Picture the patch of target that this binder has to cover. It is mostly helix, and it mixes two kinds of surface that ask for opposite things. Greasy leucines want to be buried against other greasy groups, while glutamates scattered among them carry negative charge and want a partner, or at least water. Histidines sit in between, able to stack or to hydrogen-bond. So the question for every position is simple to ask: grease, charge, or a polar group that can do a little of both?

The target is a gamma carbonic anhydrase family protein from Chloroflexota, and the chain shown may be only one domain of it. The binder is a nanobody, a single antibody domain that makes contact through three loops, CDR1, CDR2 and CDR3. Everything here, structures and changes in binding alike, is predicted by computation; none of it is measured.

Target sequence: MPRIADSTLVSETAYVIGDVEIGENSSVWHGAVIRGDLGEGQIGAGMRIGSGTHIEDNAVVHSATAIGNNVVIGHGAVVEAFKVGDNVLIGNNATLMATSEVGNFCVVAAGAVVLPGMRIPDRSFVVGAPAQIKGEVSAEHIEHMRLTRSLMAALAEEYKKDRSPVQRPE

Starting binder sequence: QVQLVESGGGLVRTGGSLRLSCAASGSSSRLIFFKWYRQAPGLQREWIATILTRRHIKYASSVEGRFTGSRENEETVYLYLNNLEPEDTAVYYCEVFVRDLFQAYWGQGTQVTVSS

The predicted pose of the binder on its target:
Amino acid sequence: MPRIADSTLVSETAYVIGDVEIGENSSVWHGAVIRGDLGEGQIGAGMRIGSGTHIEDNAVVHSATAIGNNVVIGHGAVVEAFKVGDNVLIGNNATLMATSEVGNFCVVAAGAVVLPGMRIPDRSFVVGAPAQIKGEVSAEHIEHMRLTRSLMAALAEEYKKDRSPVQRPE
Amino acid sequence: QVQLVESGGGLVRTGGSLRLSCAASGSSSRLIFFKWYRQAPGLQREWIATILTRRHIKYASSVEGRFTGSRENEETVYLYLNNLEPEDTAVYYCEVFVRDLFQAYWGQGTQVTVSS
């Protein structure tokens, strides 16, 4: 049974199920799937997603156990990593495969494929399929992440105001 | 390739107003945020405003209350300069970030000159 902070937007077309917690001021966008469920309670047990984290349209989060604060998971990304730290940008259509780990302040480029068991240190800029650490994130990467989070937060607030007032049965 | 054109600069008297515009063109519709900067002669470029959405705009303290940003559409933003002072004389630049390319694009700038 998901526990989602009141301030977090969850799109009416997103599917969030299982043992999932989501912190304050996050957003889950259209068609996104977040599953903290698997048969017999194996994968997905205890999925925790931080505050200020934005999970964009059609992203899939499954098998992850911890996703930090201030993360952007881009359109269509697949996140099965054990851990994603704080202040991370995961680009559109990137794949973080099971058992991988991503540190803090990382940028995973669009379309990158992080293979099982890969451990990405803090402040890494990661590209390609299979993914490789190309260098350290730059000041421009950091500013881009900040602006993207600010944009997603602003759009979430605008979306809340435009949503239909239709109430779900209790 | 994104191209930016700033316009609307000119010569105005102290207390006057101008509207600057920044128009983007190119093949990308993924222009996420626009920023305004200015650079006075001999000084470093100064951030003025960041336009996130039509309703969410951040300003530098030096211009808050006098300058107002707006977003016309996904490719065009404005900066309204009010109560101009000689210290506002500068070349005004627009910057746009394109999502997922981690690349900023800049225009050539538009000159604003405020006379006493």

Residues are numbered straight along each chain, not by an antibody scheme.

In the starting model, the binder's F102, in CDR3, fills a pocket lined by the target's L89, V107, H141 and H144. In CDR1, I32 and F33 lie against the helix leucines, and K35 forms a salt bridge with the target's E143. In CDR2, T53 and H56 both hydrogen-bond to E158. Back in CDR3, F97 rests on E143 and L147, R99 pairs with E56, and D100 hydrogen-bonds to N92.

## Mutant 1: K35G/F102H

The interaction made by the K35G/F102H variant is predicted to lose strength against the parent sequence, which stays as it was. K35 gives up its salt bridge to E143, and F102 gives up its pocket. The model finds no reliable placement for the new side chains, so there are no new contacts to read. Glycine has no side chain to carry a charge, and histidine is smaller and more polar than phenylalanine, so either mutation could plausibly hurt. Made together, they can't be told apart.

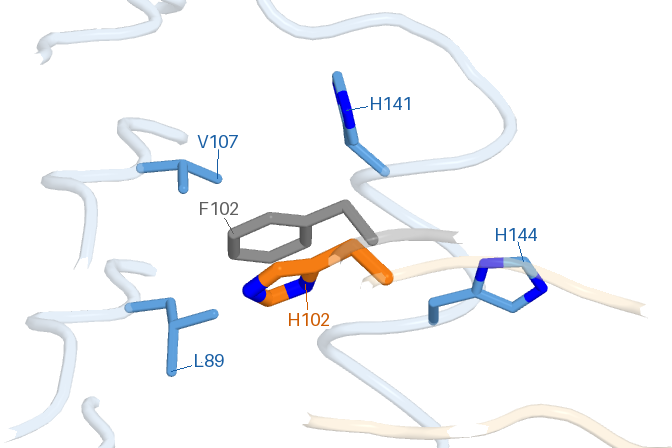
Close-up of the binder's F102H, with the old side chain in gray, the new one in orange and the target's L89, V107, H141 and H144 in blue. Throughout, dashed lines are the polar contacts of just the one model drawn; the description keeps to bonds found in a majority of the models.

## Mutant 2: F102S

For F102S, binding to the target is predicted to be lower, and the parent sequence is kept. This time position 102 changes alone. Phenylalanine fills the space between L89, V107, H141 and H144; serine is small and polar, and the model can't place it with confidence. The likely reason is lost bulk and lost greasy surface in a pocket that an aromatic ring had filled.

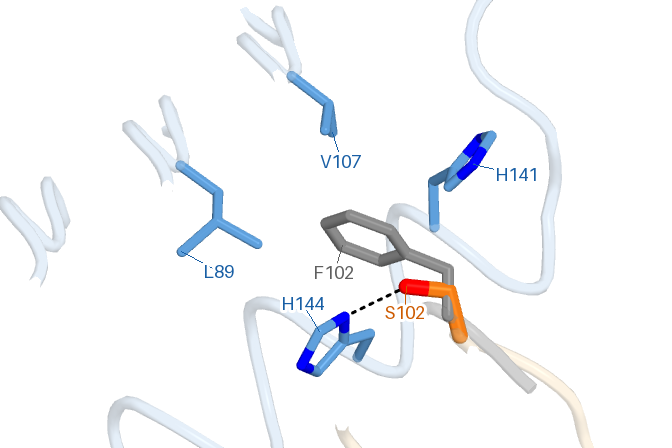
Close-up of the binder's F102S beside the target's L89, V107, H141 and H144.

## Mutant 3: Q103Y

The predicted interface of Q103Y is likely equal to that of the parent sequence, and the parent carries on unchanged. Q103, next door in CDR3, only grazes the target's E140, and the tyrosine makes no lasting contact at all. Elsewhere, H56 picks up a hydrogen bond to E157. A side chain at the rim has little to lose, which probably explains the flat result.

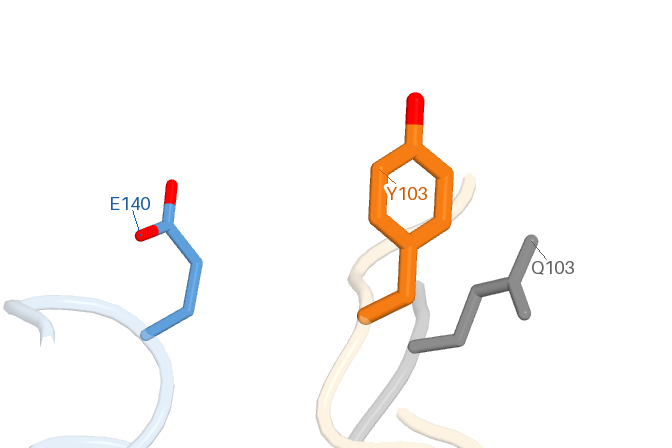
Close-up of the binder's Q103Y near the target's E140.

## Mutant 4: I32N/A104D

In the I32N/A104D variant, the binder's hold on the target is predicted to be stronger, and this mutant becomes the parent sequence. On paper that is surprising. I32 loses its packing on L151, and N32 finds no steady partner. D104 hydrogen-bonds to H144 but also brings a negative charge close to E140.

The whole pose shifts, too. K35 lets go of E143, L52 leaves S150 and T53 drops its bond to E158, while T53 reaches L151, R99 bonds to N92 and F102 gains F125. The H144 bond and the fuller pocket around F102 may help, but the contacts don't say which mutation deserves the credit.

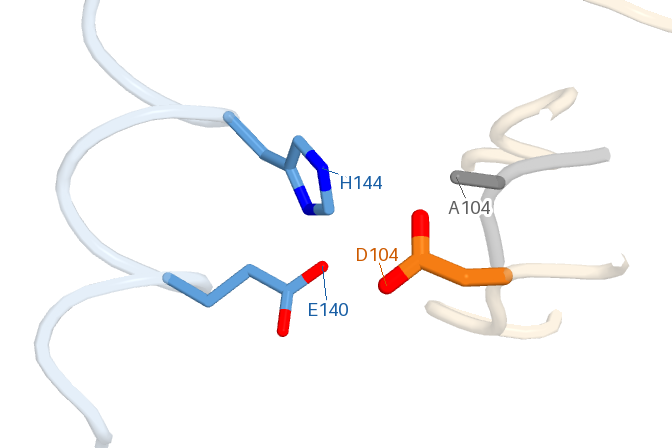
Close-up of the binder's A104D beside the target's E140 and H144.

## Mutant 5: L31R

Affinity for L31R is predicted to be diminished versus the parent sequence, so the mutation is not carried forward. L31, in CDR1, has no steady contact. R31 makes a salt bridge with the target's E56, an acid that R99 already serves, and meanwhile R99 loses its hydrogen bond to N92. So there is one visible gain and one visible loss, and the contacts alone don't explain why the balance falls on the wrong side.

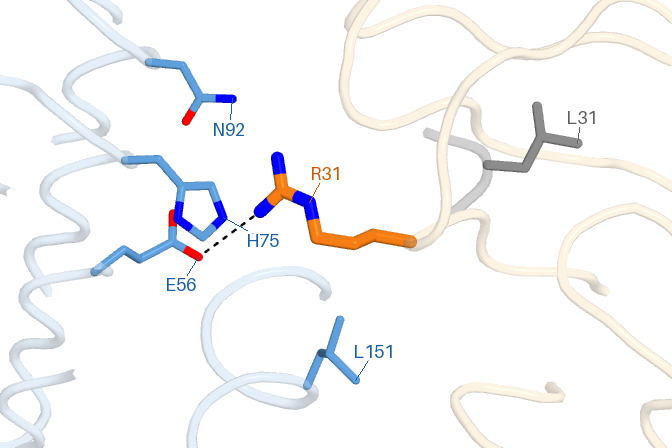
Close-up of the binder's L31R, with the old binder laid onto the new pose and the target's E56, H75, N92 and L151 drawn.

## Mutant 6: K35V

Owing to K35V, the complex is predicted to weaken by a large margin, and the parent sequence stays. That is a big drop for a residue that, since the pose shift, only brushes H144 and L147. The model has no trustworthy position for V35. Valine is greasy enough for L147, but it carries no charge, and this helix is rich in glutamates. Losing the positive charge is the plausible reason.

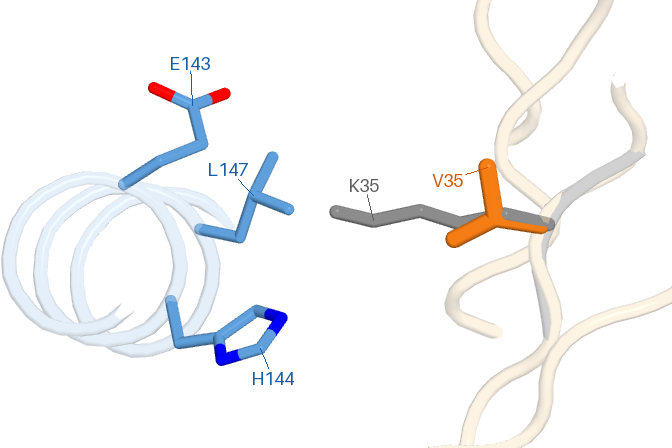
Close-up of the binder's K35V, laid onto the earlier design's pose, with the target's E143, H144 and L147.

## Mutant 7: F97N

The interaction made by the F97N variant is predicted to keep the strength of the parent sequence, which remains in place. F97, in CDR3, stacks on H144; N97 merely skims it. F33 also loses T148 and L151, and T53 loses L151. Against that, N32 hydrogen-bonds to T148, L52 packs on S150 and T53 finds L155. These gains may offset the losses. Asparagine is polar but uncharged, and this spot seems to accept it.

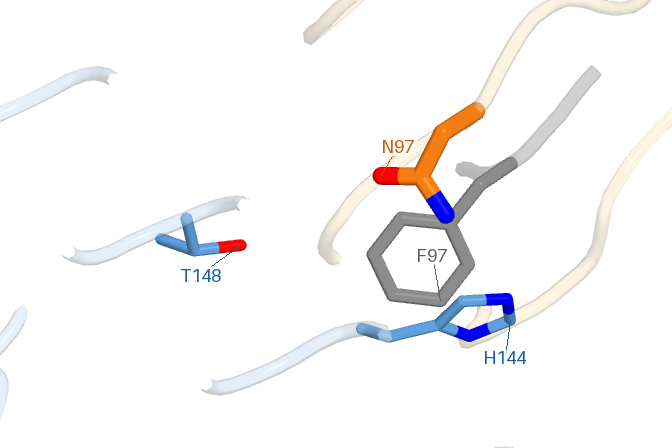
Close-up of the binder's F97N beside the target's H144 and T148.

## Mutant 8: H56K/D104S

For H56K/D104S, binding to the target is predicted to be lower, and the parent sequence holds its place. H56, in CDR2, gives up its hydrogen bond to E158, and K56 lies on A154 instead. You might expect lysine to pair with that glutamate, but the model shows no such bridge. S104 keeps the bond to H144 and removes the negative charge near E140. T53 also leaves L151, while R99 gains T148. The lost E158 bond is a reasonable suspect, though the pairing prevents a verdict.

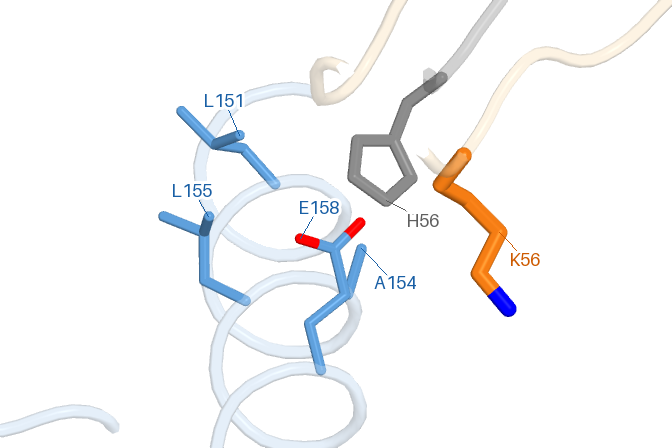
Close-up of the binder's H56K beside the target's L151, A154, L155 and E158.

## Mutant 9: F33Y

The predicted interface of F33Y is likely better than that of the parent sequence, and F33Y joins the parent from here on. Phenylalanine and tyrosine differ by one hydroxyl. Y33 keeps its packing on L147 and gains a hydrogen bond to H144, though it gives up T148 and L151. Nearby, L52 now covers S150 and L151, and T53 recovers its bond to E158. A ring that is greasy on its face and polar at its tip plausibly suits a surface where leucine and histidine are neighbors.

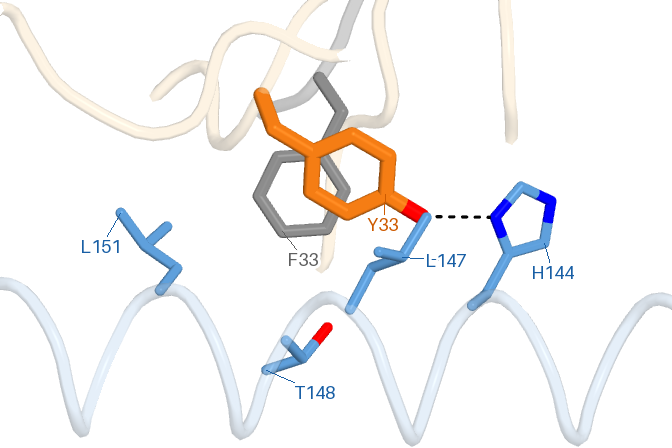
Close-up of the binder's F33Y beside the target's H144, L147, T148 and L151.

## Mutant 10: T53A

In the T53A variant, the binder's hold on the target is predicted to be weaker, and the parent sequence is unchanged. T53 both packs on E158 and hydrogen-bonds to it. A53 has no hydroxyl, so that bond goes, and only a faint touch on L151 remains. L52 swaps L151 for L147, and R99 leaves L89. The missing hydroxyl is the simplest explanation.

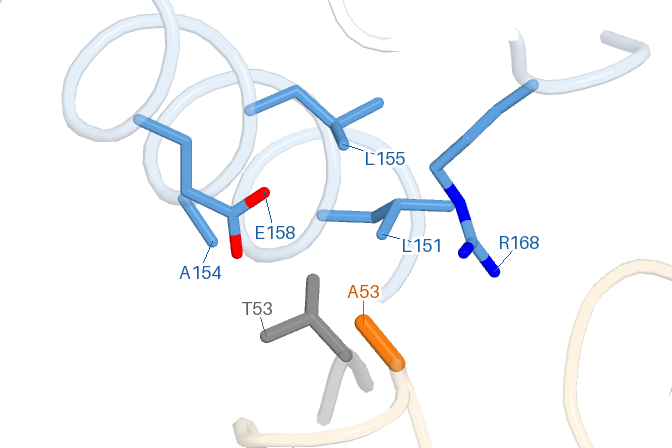
Close-up of the binder's T53A beside the target's L151, A154, L155, E158 and R168.

## Mutant 11: L31R

Affinity for L31R is predicted to be improved over the parent sequence, and R31 is carried forward. This is the mutation from mutant 5, and the only difference in the background is Y33 in place of F33. Now R31 does far more: it bridges both E56 and D57, hydrogen-bonds to H75, and packs on E56, H75 and M152. Y33 gains L151 and F102 gains L89.

R99 again loses its bond to N92, so that loss can't by itself decide the matter. A long, positive side chain facing two acids makes chemical sense, but its value appears to depend on its surroundings.

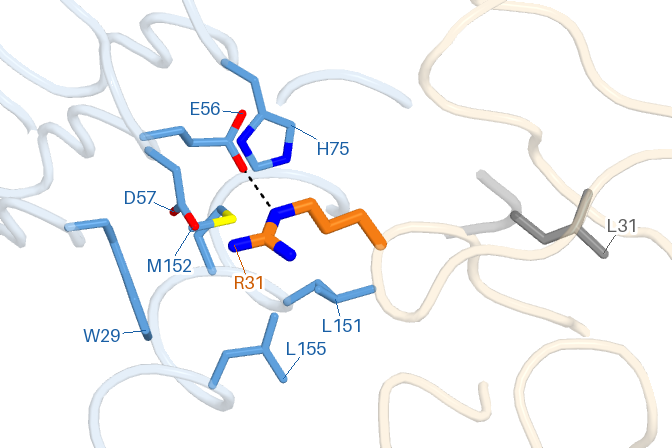
Close-up of the binder's L31R, with the old binder laid onto the new pose and the target's W29, E56, D57, H75, L151, M152 and L155 drawn.

## Mutant 12: F97E

Owing to F97E, the complex is predicted to weaken severely, and the parent sequence stays. F97 stacks on H144, and the model can't settle E97 anywhere. Remember that asparagine was tolerated here, so losing the ring is not enough to explain the damage. The likelier culprit is negative charge placed beside a helix that already carries E140 and E143.

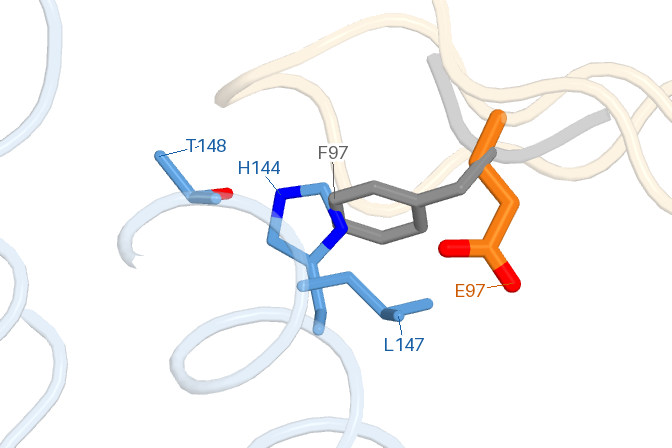
Close-up of the binder's F97E beside the target's H144, L147 and T148.

## Mutant 13: K35R/R55F

The interaction made by the K35R/R55F variant is predicted to gain strength over the parent sequence, and this pair becomes the new parent. K35 only grazes L147; R35 packs on it and forms a salt bridge with E140. At position 55, in CDR2, phenylalanine still packs on E158 but gives up the arginine's salt bridge to D162. E95 also ends up close to E140, like charge near like. The new bridge from R35 is the clearest gain, but nothing here isolates it from R55F.

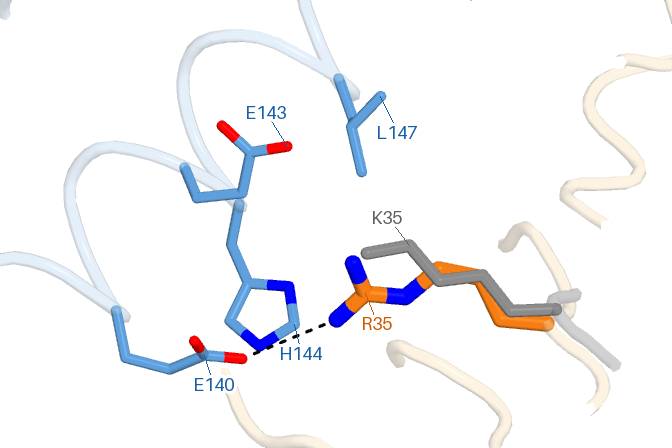
Close-up of the binder's K35R beside the target's E140, E143, H144 and L147.

## Mutant 14: Y33T/E95Q

For Y33T/E95Q, binding to the target is predicted to be lower, so the parent sequence stands. T33 loses the hydrogen bond to H144 and only skims L147 and L151. Q95 relieves the repulsion near E140 but finds no steady contact. R31 loses its bridges to E56 and D57, and R35 now sits near the target's R146. Losing the tyrosine ring is a likely contributor, with the share of E95Q unknown.

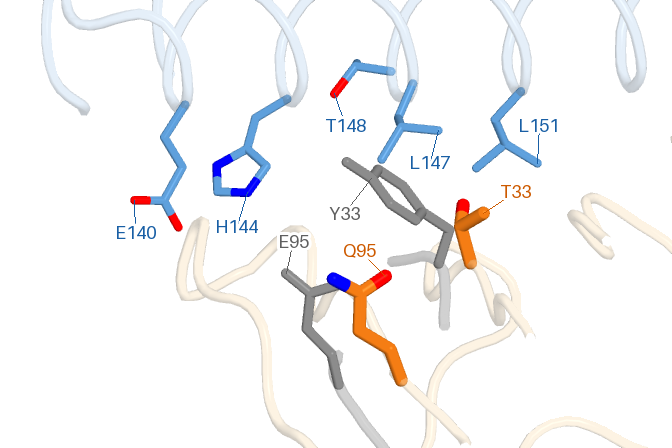
Close-up of the binder's Y33T and E95Q beside the target's E140, H144, L147, T148 and L151.

## Mutant 15: T50I/D100L

The predicted interface of T50I/D100L is likely far worse than that of the parent sequence, which is kept. I50, in CDR2, actually gains packing on L147. L100, in CDR3, still touches N92 but can't replace the aspartate's hydrogen bond. Swapping a polar partner for a greasy one against asparagine is a plausible cause, though the two mutations come as a pair.

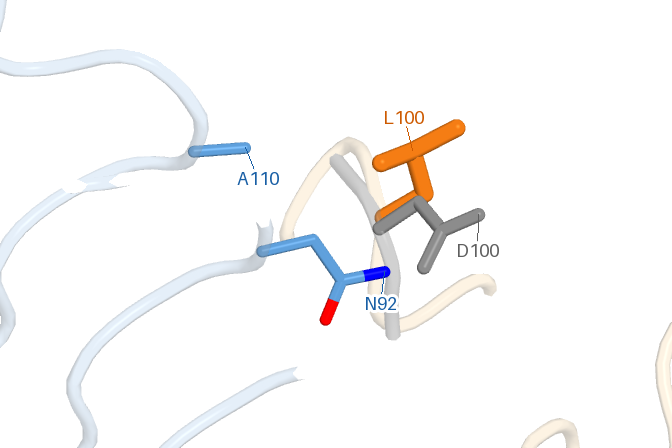
Close-up of the binder's D100L beside the target's N92 and A110.

## Where the design ends up

The best design overall is the K35R/R55F mutant, which also carries L31R, I32N, F33Y and A104D. It is predicted to bind far better than the start.

Final binder sequence: QVQLVESGGGLVRTGGSLRLSCAASGSSSRRNYFRWYRQAPGLQREWIATILTRFHIKYASSVEGRFTGSRENEETVYLYLNNLEPEDTAVYYCEVFVRDLFQDYWGQGTQVTVSS

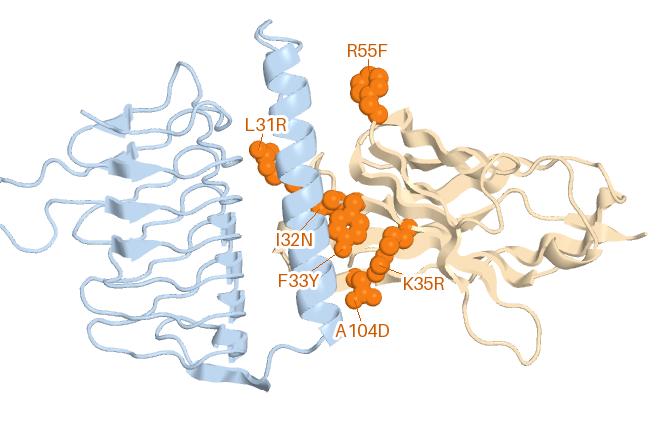
The whole final complex, with the target in pale blue, the binder in pale orange and the side chains that differ from the start as orange spheres.

## What this target wants from a binder

The predictions favor a large aromatic ring at 102, buried among L89, V107, F125 and the histidines; serine there costs binding. They favor tyrosine at 33, greasy against L147 and L151 and polar toward H144.

They favor positive charge facing the target's acids. Position 35 should not be valine, and arginine looks good there, though it was only tried alongside R55F. Arginine at 31 reaches E56 and D57, but it helps only once Y33 is present.

Small polar contacts count as well. Keep the threonine at 53 for E158. Keeping H56 for E158 and D100 for N92 looks prudent, though both were tested only in pairs. Position 97 accepts phenylalanine or asparagine but not glutamate, and 103 seems indifferent to tyrosine. The aspartate at 104 arrived with I32N, so its own worth remains open.

Above all, avoid putting new negative charge at 97, trimming the ring at 102, or stripping the positive charge from 35.